# Fitting a minibinder to a thiol-specific antioxidant protein

How does a small protein grip a surface where greasy side chains, charged groups and exposed backbone lie side by side? Covering a leucine can pay well, but each polar group covered along with it gives up water and needs a new partner. That is the problem posed by our target, a Saprospirales protein of the alkyl hydroperoxide reductase/thiol-specific antioxidant/Mal allergen family.

Here is the target sequence: MHNRLDLSLLRVGAPLPDWSLEKIFEEEPPQKEAFLGKPLLILFFSLGCPGCLGRAIPYANRMVYELGDQIQVLGIHTNFESLDVSTEKFAKAREEFAIRFPFFKDKNYDTTFLNYGAGGTPHWILVDKDSTVVYSIFGSDPNNALLRLELKMRELGQVSFAE

And here is the starting binder, 88 residues long: LRERLREIFSRLKFILRYVENIDEDARGGSPEGRRIQREARALSPEERERVIERLFRQLELARDMIWAIDEGDYESARRAAREYARLQ

Predicted complex (target, then binder):
Amino acid sequence: MHNRLDLSLLRVGAPLPDWSLEKIFEEEPPQKEAFLGKPLLILFFSLGCPGCLGRAIPYANRMVYELGDQIQVLGIHTNFESLDVSTEKFAKAREEFAIRFPFFKDKNYDTTFLNYGAGGTPHWILVDKDSTVVYSIFGSDPNNALLRLELKMRELGQVSFAE
Amino acid sequence: LRERLREIFSRLKFILRYVENIDEDARGGSPEGRRIQREARALSPEERERVIERLFRQLELARDMIWAIDEGDYESARRAAREYARLQ
Repeated sequence: MHNRLDLSLLRVGAPLPDWSLEKIFEEEPPQKEAFLGKPLLILFFSLGCPGCLGRAIPYANRMVYELGDQIQVLGIHTNFESLDVSTEKFAKAREEFAIRFPFFKDKNYDTTFLNYGAGGTPHWILVDKDSTVVYSIFGSDPNNALLRLELKMRELGQVSFAE
Repeated sequence: LRERLREIFSRLKFILRYVENIDEDARGGSPEGRRIQREARALSPEERERVIERLFRQLELARDMIWAIDEGDYESARRAAREYARLQ
């Protein structure tokens, strides 16, 4: 039985497709090959998304803190209403929400988002050390989407959570 | 065609979340999101479940069409499209 939260356009077990990102600050967006060798957790988020700000970003920060050198985290900002967000607003949000992972804008507001079949925010893609898709899930409920995401990371066996 | 199917997939998934959402990202900030949210609330539980089942099948078929096109398997894409049309 499949979970409706997991449905995406990605094939579990297949290579992650290329993404298309734009910079927000001085840093150029990396290509997916820059992440080979460690698992990657991708978070699609929006500054207009309460679940992103209140639950997903804190969870992603926790992964950076707890798993640091075992996993990589990448944020992709999606803009559903085609409203440009200024660099200044992104800088304020980074400080206000203590964002501790690199993040970039999706090309044309939602190109990668649509290619991966995310459908809403927050949306998570888990990728293994070889850039193979492991899991895709929508949501930020700690008793549903985040629990399932954490269980999937444990099943992957490429990270070790502290006891 | 592929880009249009991706937009259809994203649209259906957006609607599905409003119809079955537990609250967290159910409200969108747009008039469209609020309208869909109001419509989803007006459904009976039974009506909502039937809509969810149909949307989910449509999402699976849209995905199958996209994957088939990406692999150049246009016969499978056409079969999925015919089945998708039957759900209308």

All the structures and binding effects we discuss are computed predictions, with no experimental measurement behind them.

The binder starts with helix 1 lying across the target's Asn115, Gly119 and Phe138, and helix 3 following the target's N-terminal loop from Arg4 to Arg11. Each variant is made from the best design so far and compared with it.

## Along the target's N-terminal loop

In the F9L and E49Y variant, the binder's predicted hold on the target is weaker. The binder's Phe9, on helix 1, rests against the target's Leu7, Ser8, Leu9 and Gly117, while Glu49, on helix 3, forms a salt bridge with target Arg4. Leucine offers less surface than the ring, and tyrosine has no charge to pair with arginine. Either loss could matter, but the variant cannot be placed reliably on the target, so its contacts are unknown.

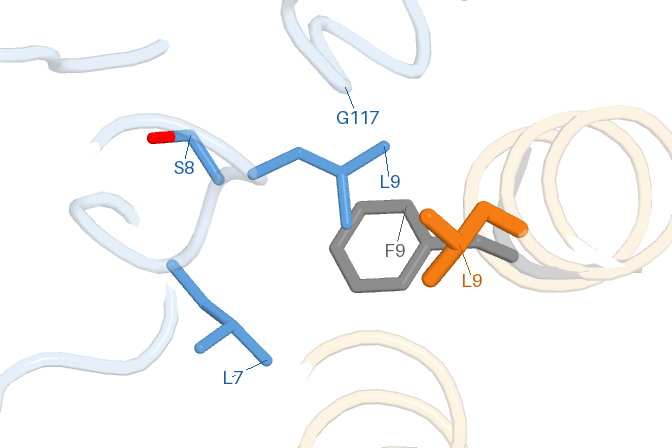
F9L is overlaid on the earlier pose, with the old side chain in gray, the new one in orange, and target Leu7, Ser8, Leu9 and Gly117 in blue. The close-ups each come from a single predicted structure, whose polar contacts are dashed; the text follows the consensus of the predictions, so the two can differ.

With F9R and D25S, predicted binding suffers. Again the model settles on no dependable arrangement. Arginine would bring a charge among the target leucines that the binder's Phe9 covers, whereas Asp25, in the binder's loop, only grazes target Pro50. We may suspect the loss of the ring, although neither variant changes it alone.

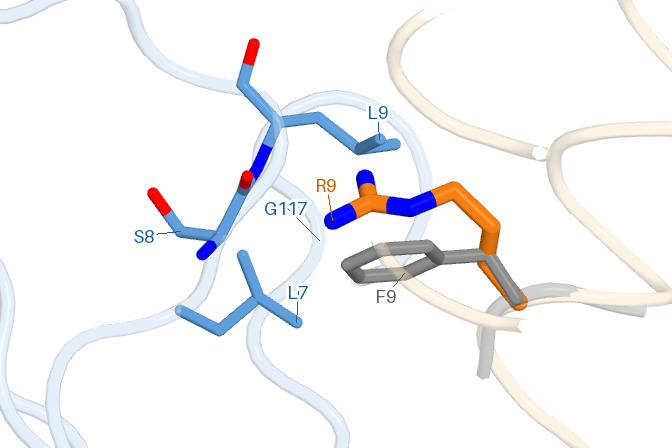
F9R is overlaid on the earlier pose beside target Leu7, Ser8, Leu9 and Gly117.

Combining E24L with W67Y is predicted to destabilize the complex. The binder's Glu24, in the loop, hardly reaches target Ser140 and Asp141. Its Trp67, on helix 3, lies against target Leu9 and Arg11 and hydrogen-bonds to the Leu9 backbone. Tyrosine has a smaller ring and a differently placed donor, so it may be unable to do both jobs, though there is no trustworthy pose to check.

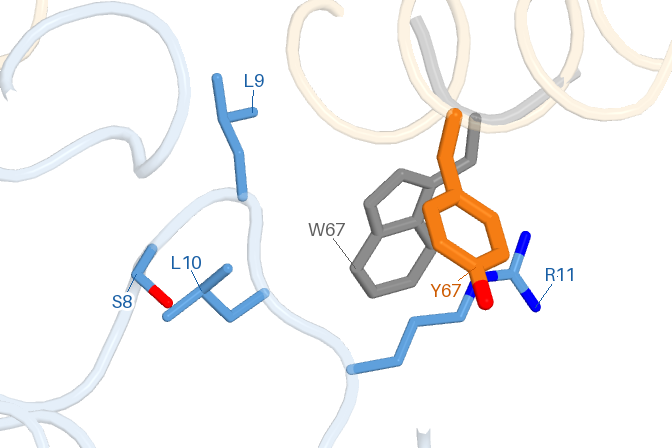
W67Y is superimposed on the earlier pose next to target Ser8, Leu9, Leu10 and Arg11.

In the R63F variant, the modelled grip is weaker. The binder's Arg63, on helix 3, lies against target Leu7 and Leu9, so a hydrophobic replacement might look attractive. But arginine can lay its flexible carbon chain on leucines while keeping its charge in water, and a rigid ring may not fit the same space. The variant's placement is uncertain, and we stay with the starting design.

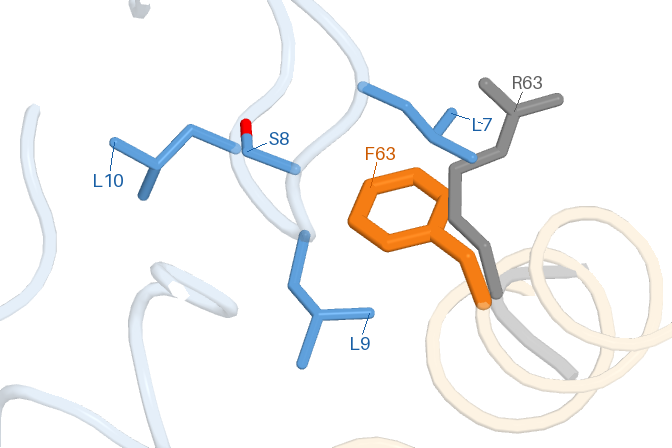
R63F is overlaid on the earlier pose alongside target Leu7, Ser8, Leu9 and Leu10.

## The face of helix 1

When it comes to R6L, predicted binding improves greatly. The binder's Arg6 touches target Asn115 and hydrogen-bonds to it. Leucine gives up that bond but nestles against both Leu114 and Asn115 on the target's helix. Further along, binder Lys13 gains a hydrogen bond to the backbone of target Leu5. Covering a nonpolar patch is probably worth more here than a hydrogen bond that water can replace. We carry R6L forward.

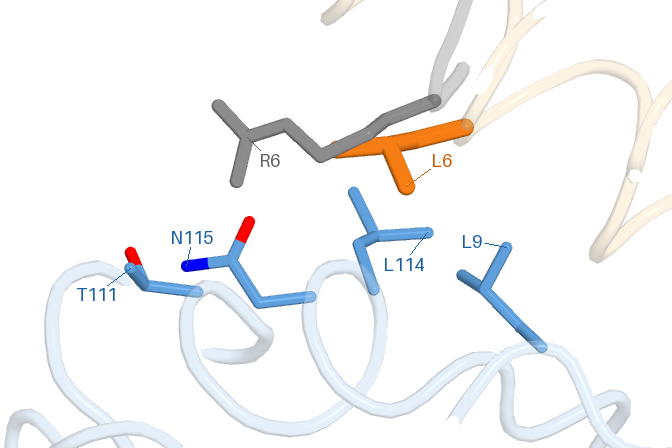
R6L is shown with target Leu9, Thr111, Leu114 and Asn115.

Together, E7R and R17H stabilize the modelled complex. The binder's Glu7 only brushes target Leu114, whereas Arg7 leans on it and forms a salt bridge with target Asp110. At binder position 17, arginine touches target Leu5 and Phe138, and histidine keeps just Phe138. Binder Asn21 also gains a hydrogen bond to target Asn144. The new charge pair is an appealing explanation, but we cannot divide the credit. Both substitutions join the best design so far.

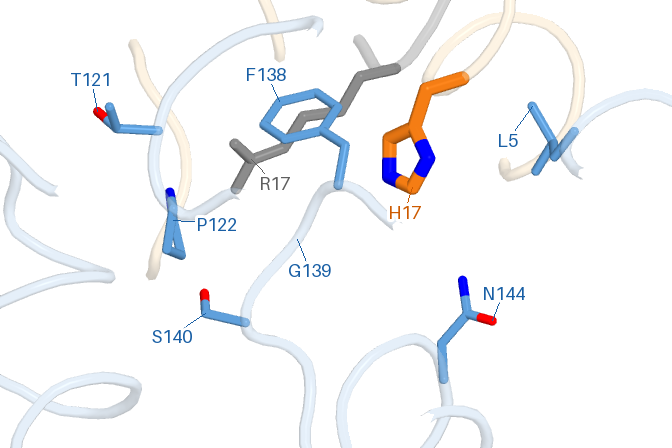
R17H is shown among target residues including Leu5, Phe138, Gly139 and Asn144.

In the F14S and D25A variant, the predicted hold is about the same. The binder's Phe14 sits against target Gly119 and Phe138, which serine scarcely reaches. Its Asp25 now has a salt bridge to target Arg55 and a hydrogen bond from its backbone to target Asp141, while alanine merely skims Arg55. The contacts do not explain why these losses cost so little. Neither substitution is kept.

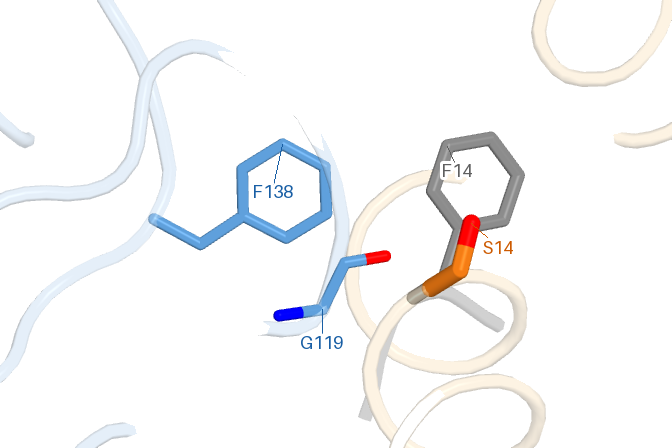
F14S is shown opposite target Gly119 and Phe138.

With R7D and N21H, computed binding suffers. Aspartate at binder position 7 makes no lasting contact, giving up both target Asp110 and Leu114, and its charge may be unwelcome near another acid. Histidine at position 21, in the loop, trades the hydrogen bond with target Asn144 for contact with target Leu5. Binder Arg2 also loses its hydrogen bond to target Asn115. Either substitution could be responsible, and both are dropped.

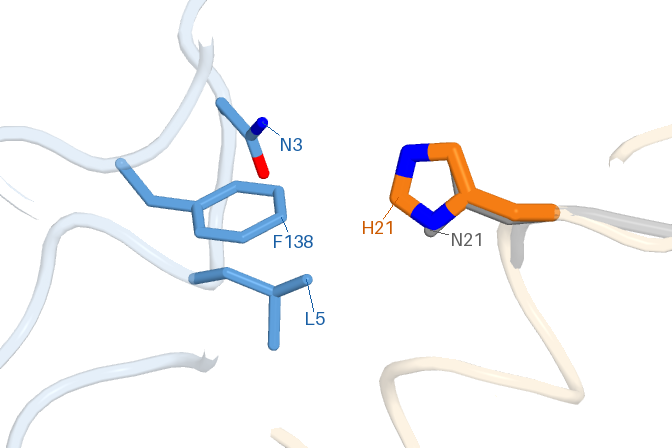
N21H is shown near target Asn3, Leu5 and Phe138, with the old binder overlaid on the new pose.

## The binder's loop and the helical contacts

G28F is predicted to destabilize the complex severely. Gly28, in the binder's loop, makes a backbone-to-backbone hydrogen bond with target Gly51. Phenylalanine settles on target Leu53 instead, and the binder shifts. Its Ser10 and Lys13 find new hydrogen bonds to the target backbone, but Leu6 leaves target Leu114 and Asn115, and Arg2 loses Asn115 as well. In this version of the loop, accommodating the ring seems to cost helix 1 its seat.

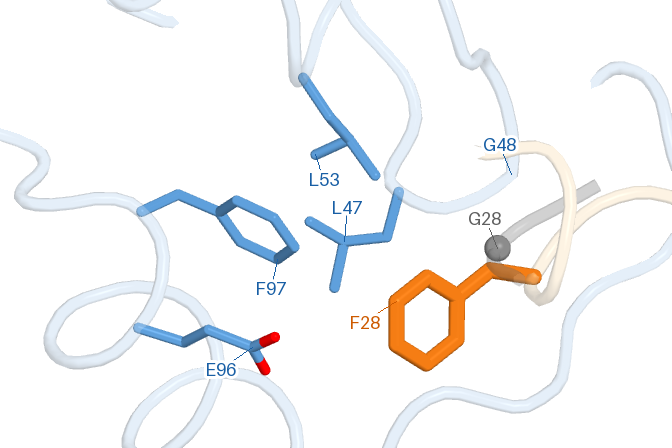
G28F is shown near target Leu47, Leu53 and Phe97, with the old binder overlaid on the new pose.

In the E24Q and W67Q variant, the expected hold is much weaker. The binder's Glu24 sits close to the like charge of target Asp141, but it also hydrogen-bonds to target Asn144. Gln24 moves to target Pro50. Gln67 barely reaches target Leu9, losing tryptophan's packing and backbone hydrogen bond. As the pose shifts, binder Glu49 and Ile52 let go of target Arg4, and binder Arg63 leaves target Leu9. Any relief of charge repulsion appears to be outweighed.

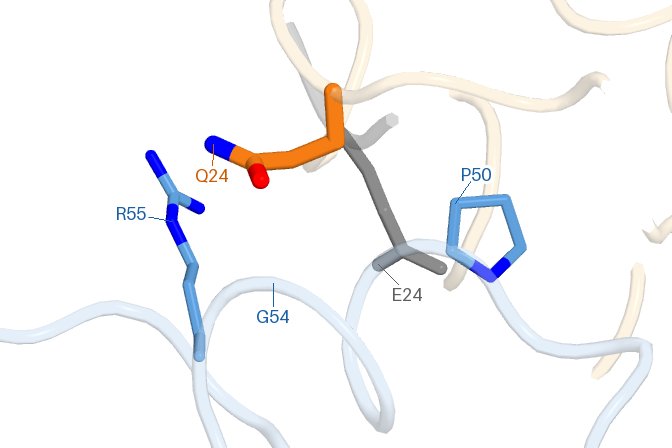
E24Q is shown with target Pro50, Gly54 and Arg55, the old binder superimposed on the new pose.

As for L6K with G28D, predicted binding suffers badly. The binder adopts a different pose altogether. Its Lys6 touches target Phe80 and pairs with Asp110, abandoning Leu114 and Asn115, while its Asp28 lies against target Asn144 in place of the bond to Gly51. Notice that a new salt bridge tells us little when the surrounding interface has been rearranged.

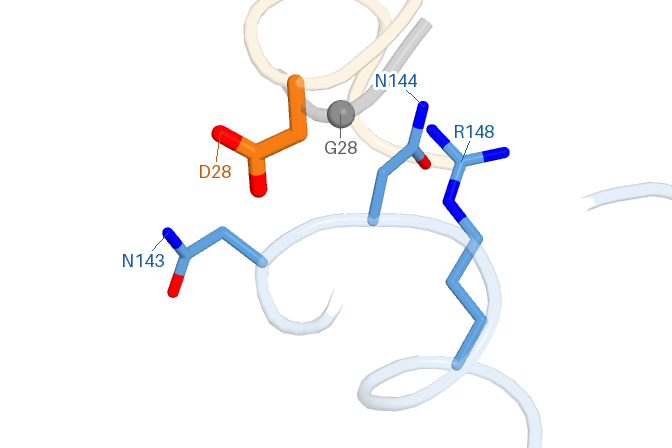
G28D is shown with target Asn143, Asn144 and Arg148, the old binder superimposed on the new pose.

The pairing of E24L and L59G strongly destabilizes the computed complex. Binder Leu24 rests on target Pro50 and Arg55 and cannot make glutamate's hydrogen bond to Asn144. On helix 3, Leu59 covers target Leu7, and glycine all but removes that contact and may loosen the helix too. The pose shifts, again pulling binder Arg2 and Leu6 off the target's helix. The best design so far still carries only R6L, E7R and R17H.

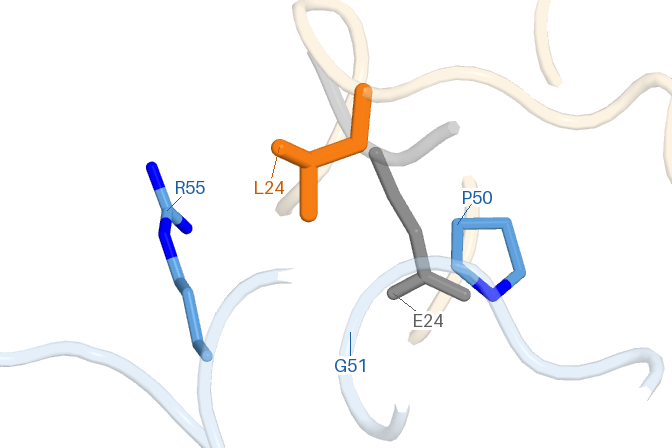
E24L is shown beside target Pro50, Gly51 and Arg55, with the old binder overlaid on the new pose.

## Around the target's glycines

In the R7K and S10L variant, the predicted hold is far weaker. No reliable pose emerges, so we reason from the old contacts. Lysine keeps the positive charge with which binder Arg7 meets target Asp110, though with less reach. Leucine cannot replace the hydrogen bond from binder Ser10 to the backbone of target Ala118, and it may crowd that close approach. It is the more drastic change, but it is not tested alone.

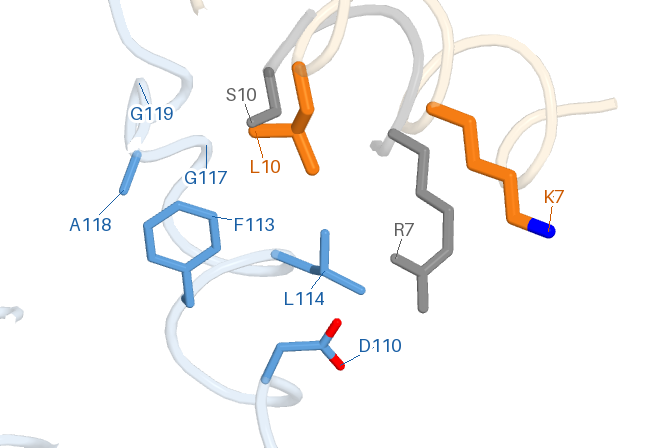
S10L and R7K are shown with target Asp110, Phe113, Leu114, Gly117, Ala118 and Gly119.

With G28F and S30P together, predicted binding improves. This time binder Phe28 keeps the backbone hydrogen bond to target Gly51 and also lies against Gly51 and Arg55, although binder Asp25 loses its salt bridge to that arginine. Binder position 30 has no persistent target contact as either serine or proline.

Recall that G28F alone fares far worse on the same background, so the proline makes the difference between those two variants. It plausibly restricts the loop to a shape that presents the ring without displacing helix 1. We do not know what S30P would do by itself. Both substitutions are carried forward.

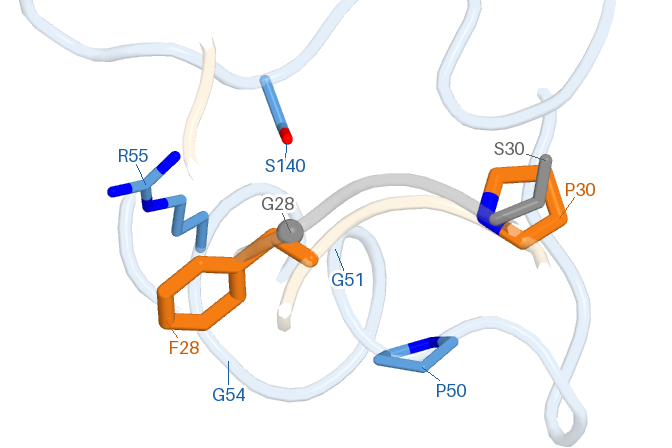
G28F and S30P are shown with target Pro50, Gly51, Gly54, Arg55 and Ser140.

H17Y leaves the predicted stability of the complex essentially unchanged. The binder's His17 touches target Phe138, and tyrosine extends that contact to target Leu5 and Gly139. Meanwhile the binder's neighbouring Tyr18 loses its own contact with Phe138, so gain and loss may cancel. Histidine stays.

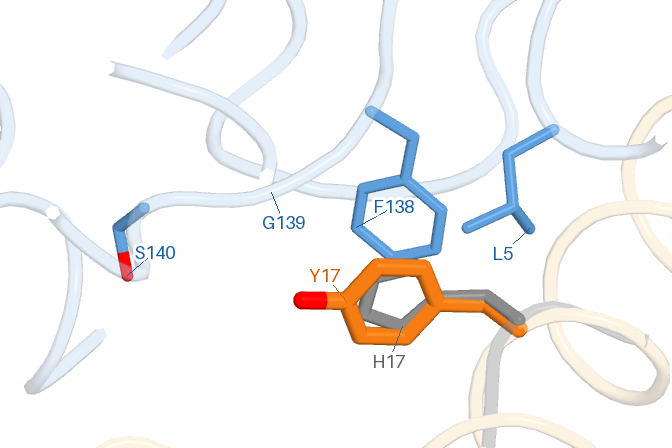
H17Y is shown beside target Leu5, Phe138, Gly139 and Ser140.

In the L6W and S10Q variant, the modelled grip is far weaker. Both substitutions add bulk to helix 1, where Leu6 fits against target Leu114 and Asn115 and Ser10 bonds to the backbone of target Ala118. Glutamine can still hydrogen-bond, so size may be the trouble at either position, but without a credible pose that remains an inference. Neither substitution is kept.

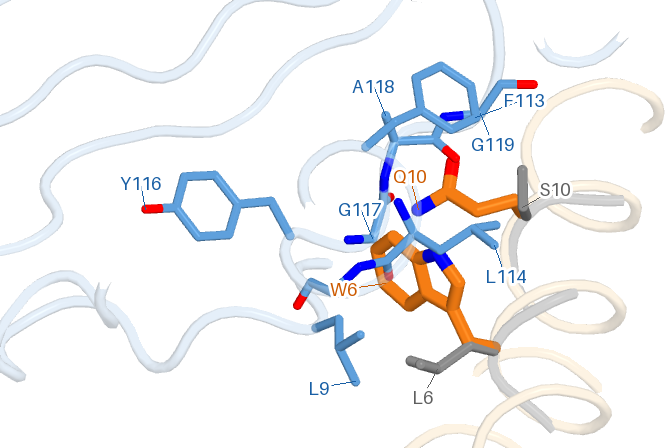
L6W and S10Q are overlaid on the earlier pose near target Leu9 and the stretch from Phe113 to Gly119.

## The interface as a whole

The best design overall carries R6L, E7R, R17H, G28F and S30P. It is predicted to bind far better than the start, and its interface is modelled with confidence.

Here is its sequence: LRERLLRIFSRLKFILHYVENIDEDARFGPPEGRRIQREARALSPEERERVIERLFRQLELARDMIWAIDEGDYESARRAAREYARLQ

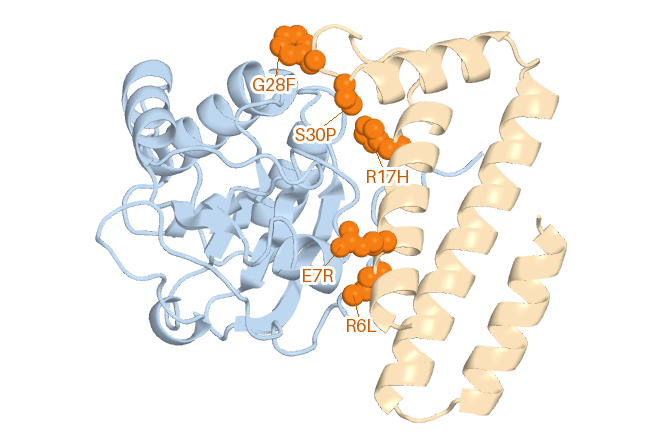
The final complex is shown with the target in pale blue, the binder in pale orange, and the side chains that differ from the start as orange spheres.

So what does this target want? On helix 1, the predictions favor a medium-sized hydrophobic residue at position 6 against target Leu114, the clearest single gain we have seen. Paired substitutions suggest arginine at 7 for target Asp110, phenylalanine at 9 for target Leu7 and Leu9, and a small hydrogen-bonding residue at 10 for the backbone of target Ala118. Binder positions 14 and 17, beside target Phe138, appear more forgiving.

On helix 3, the predictions favor keeping Leu59, Arg63 and Trp67 over the target's N-terminal leucines, though only Arg63 is tested alone. In the binder's loop, they favor keeping Asn21 and Glu24, with the same caution about paired changes, and placing phenylalanine at 28 against target Gly51 and Arg55, provided proline at 30 accompanies it.

The changes they discourage are extra bulk at binder positions 6 and 10, an acid at 7, a rigid ring at 63, and smaller side chains over the target's Leu7 and Leu9. Any new contact that pulls helix 1 away from target Leu114 and Asn115 is expected to be a poor trade.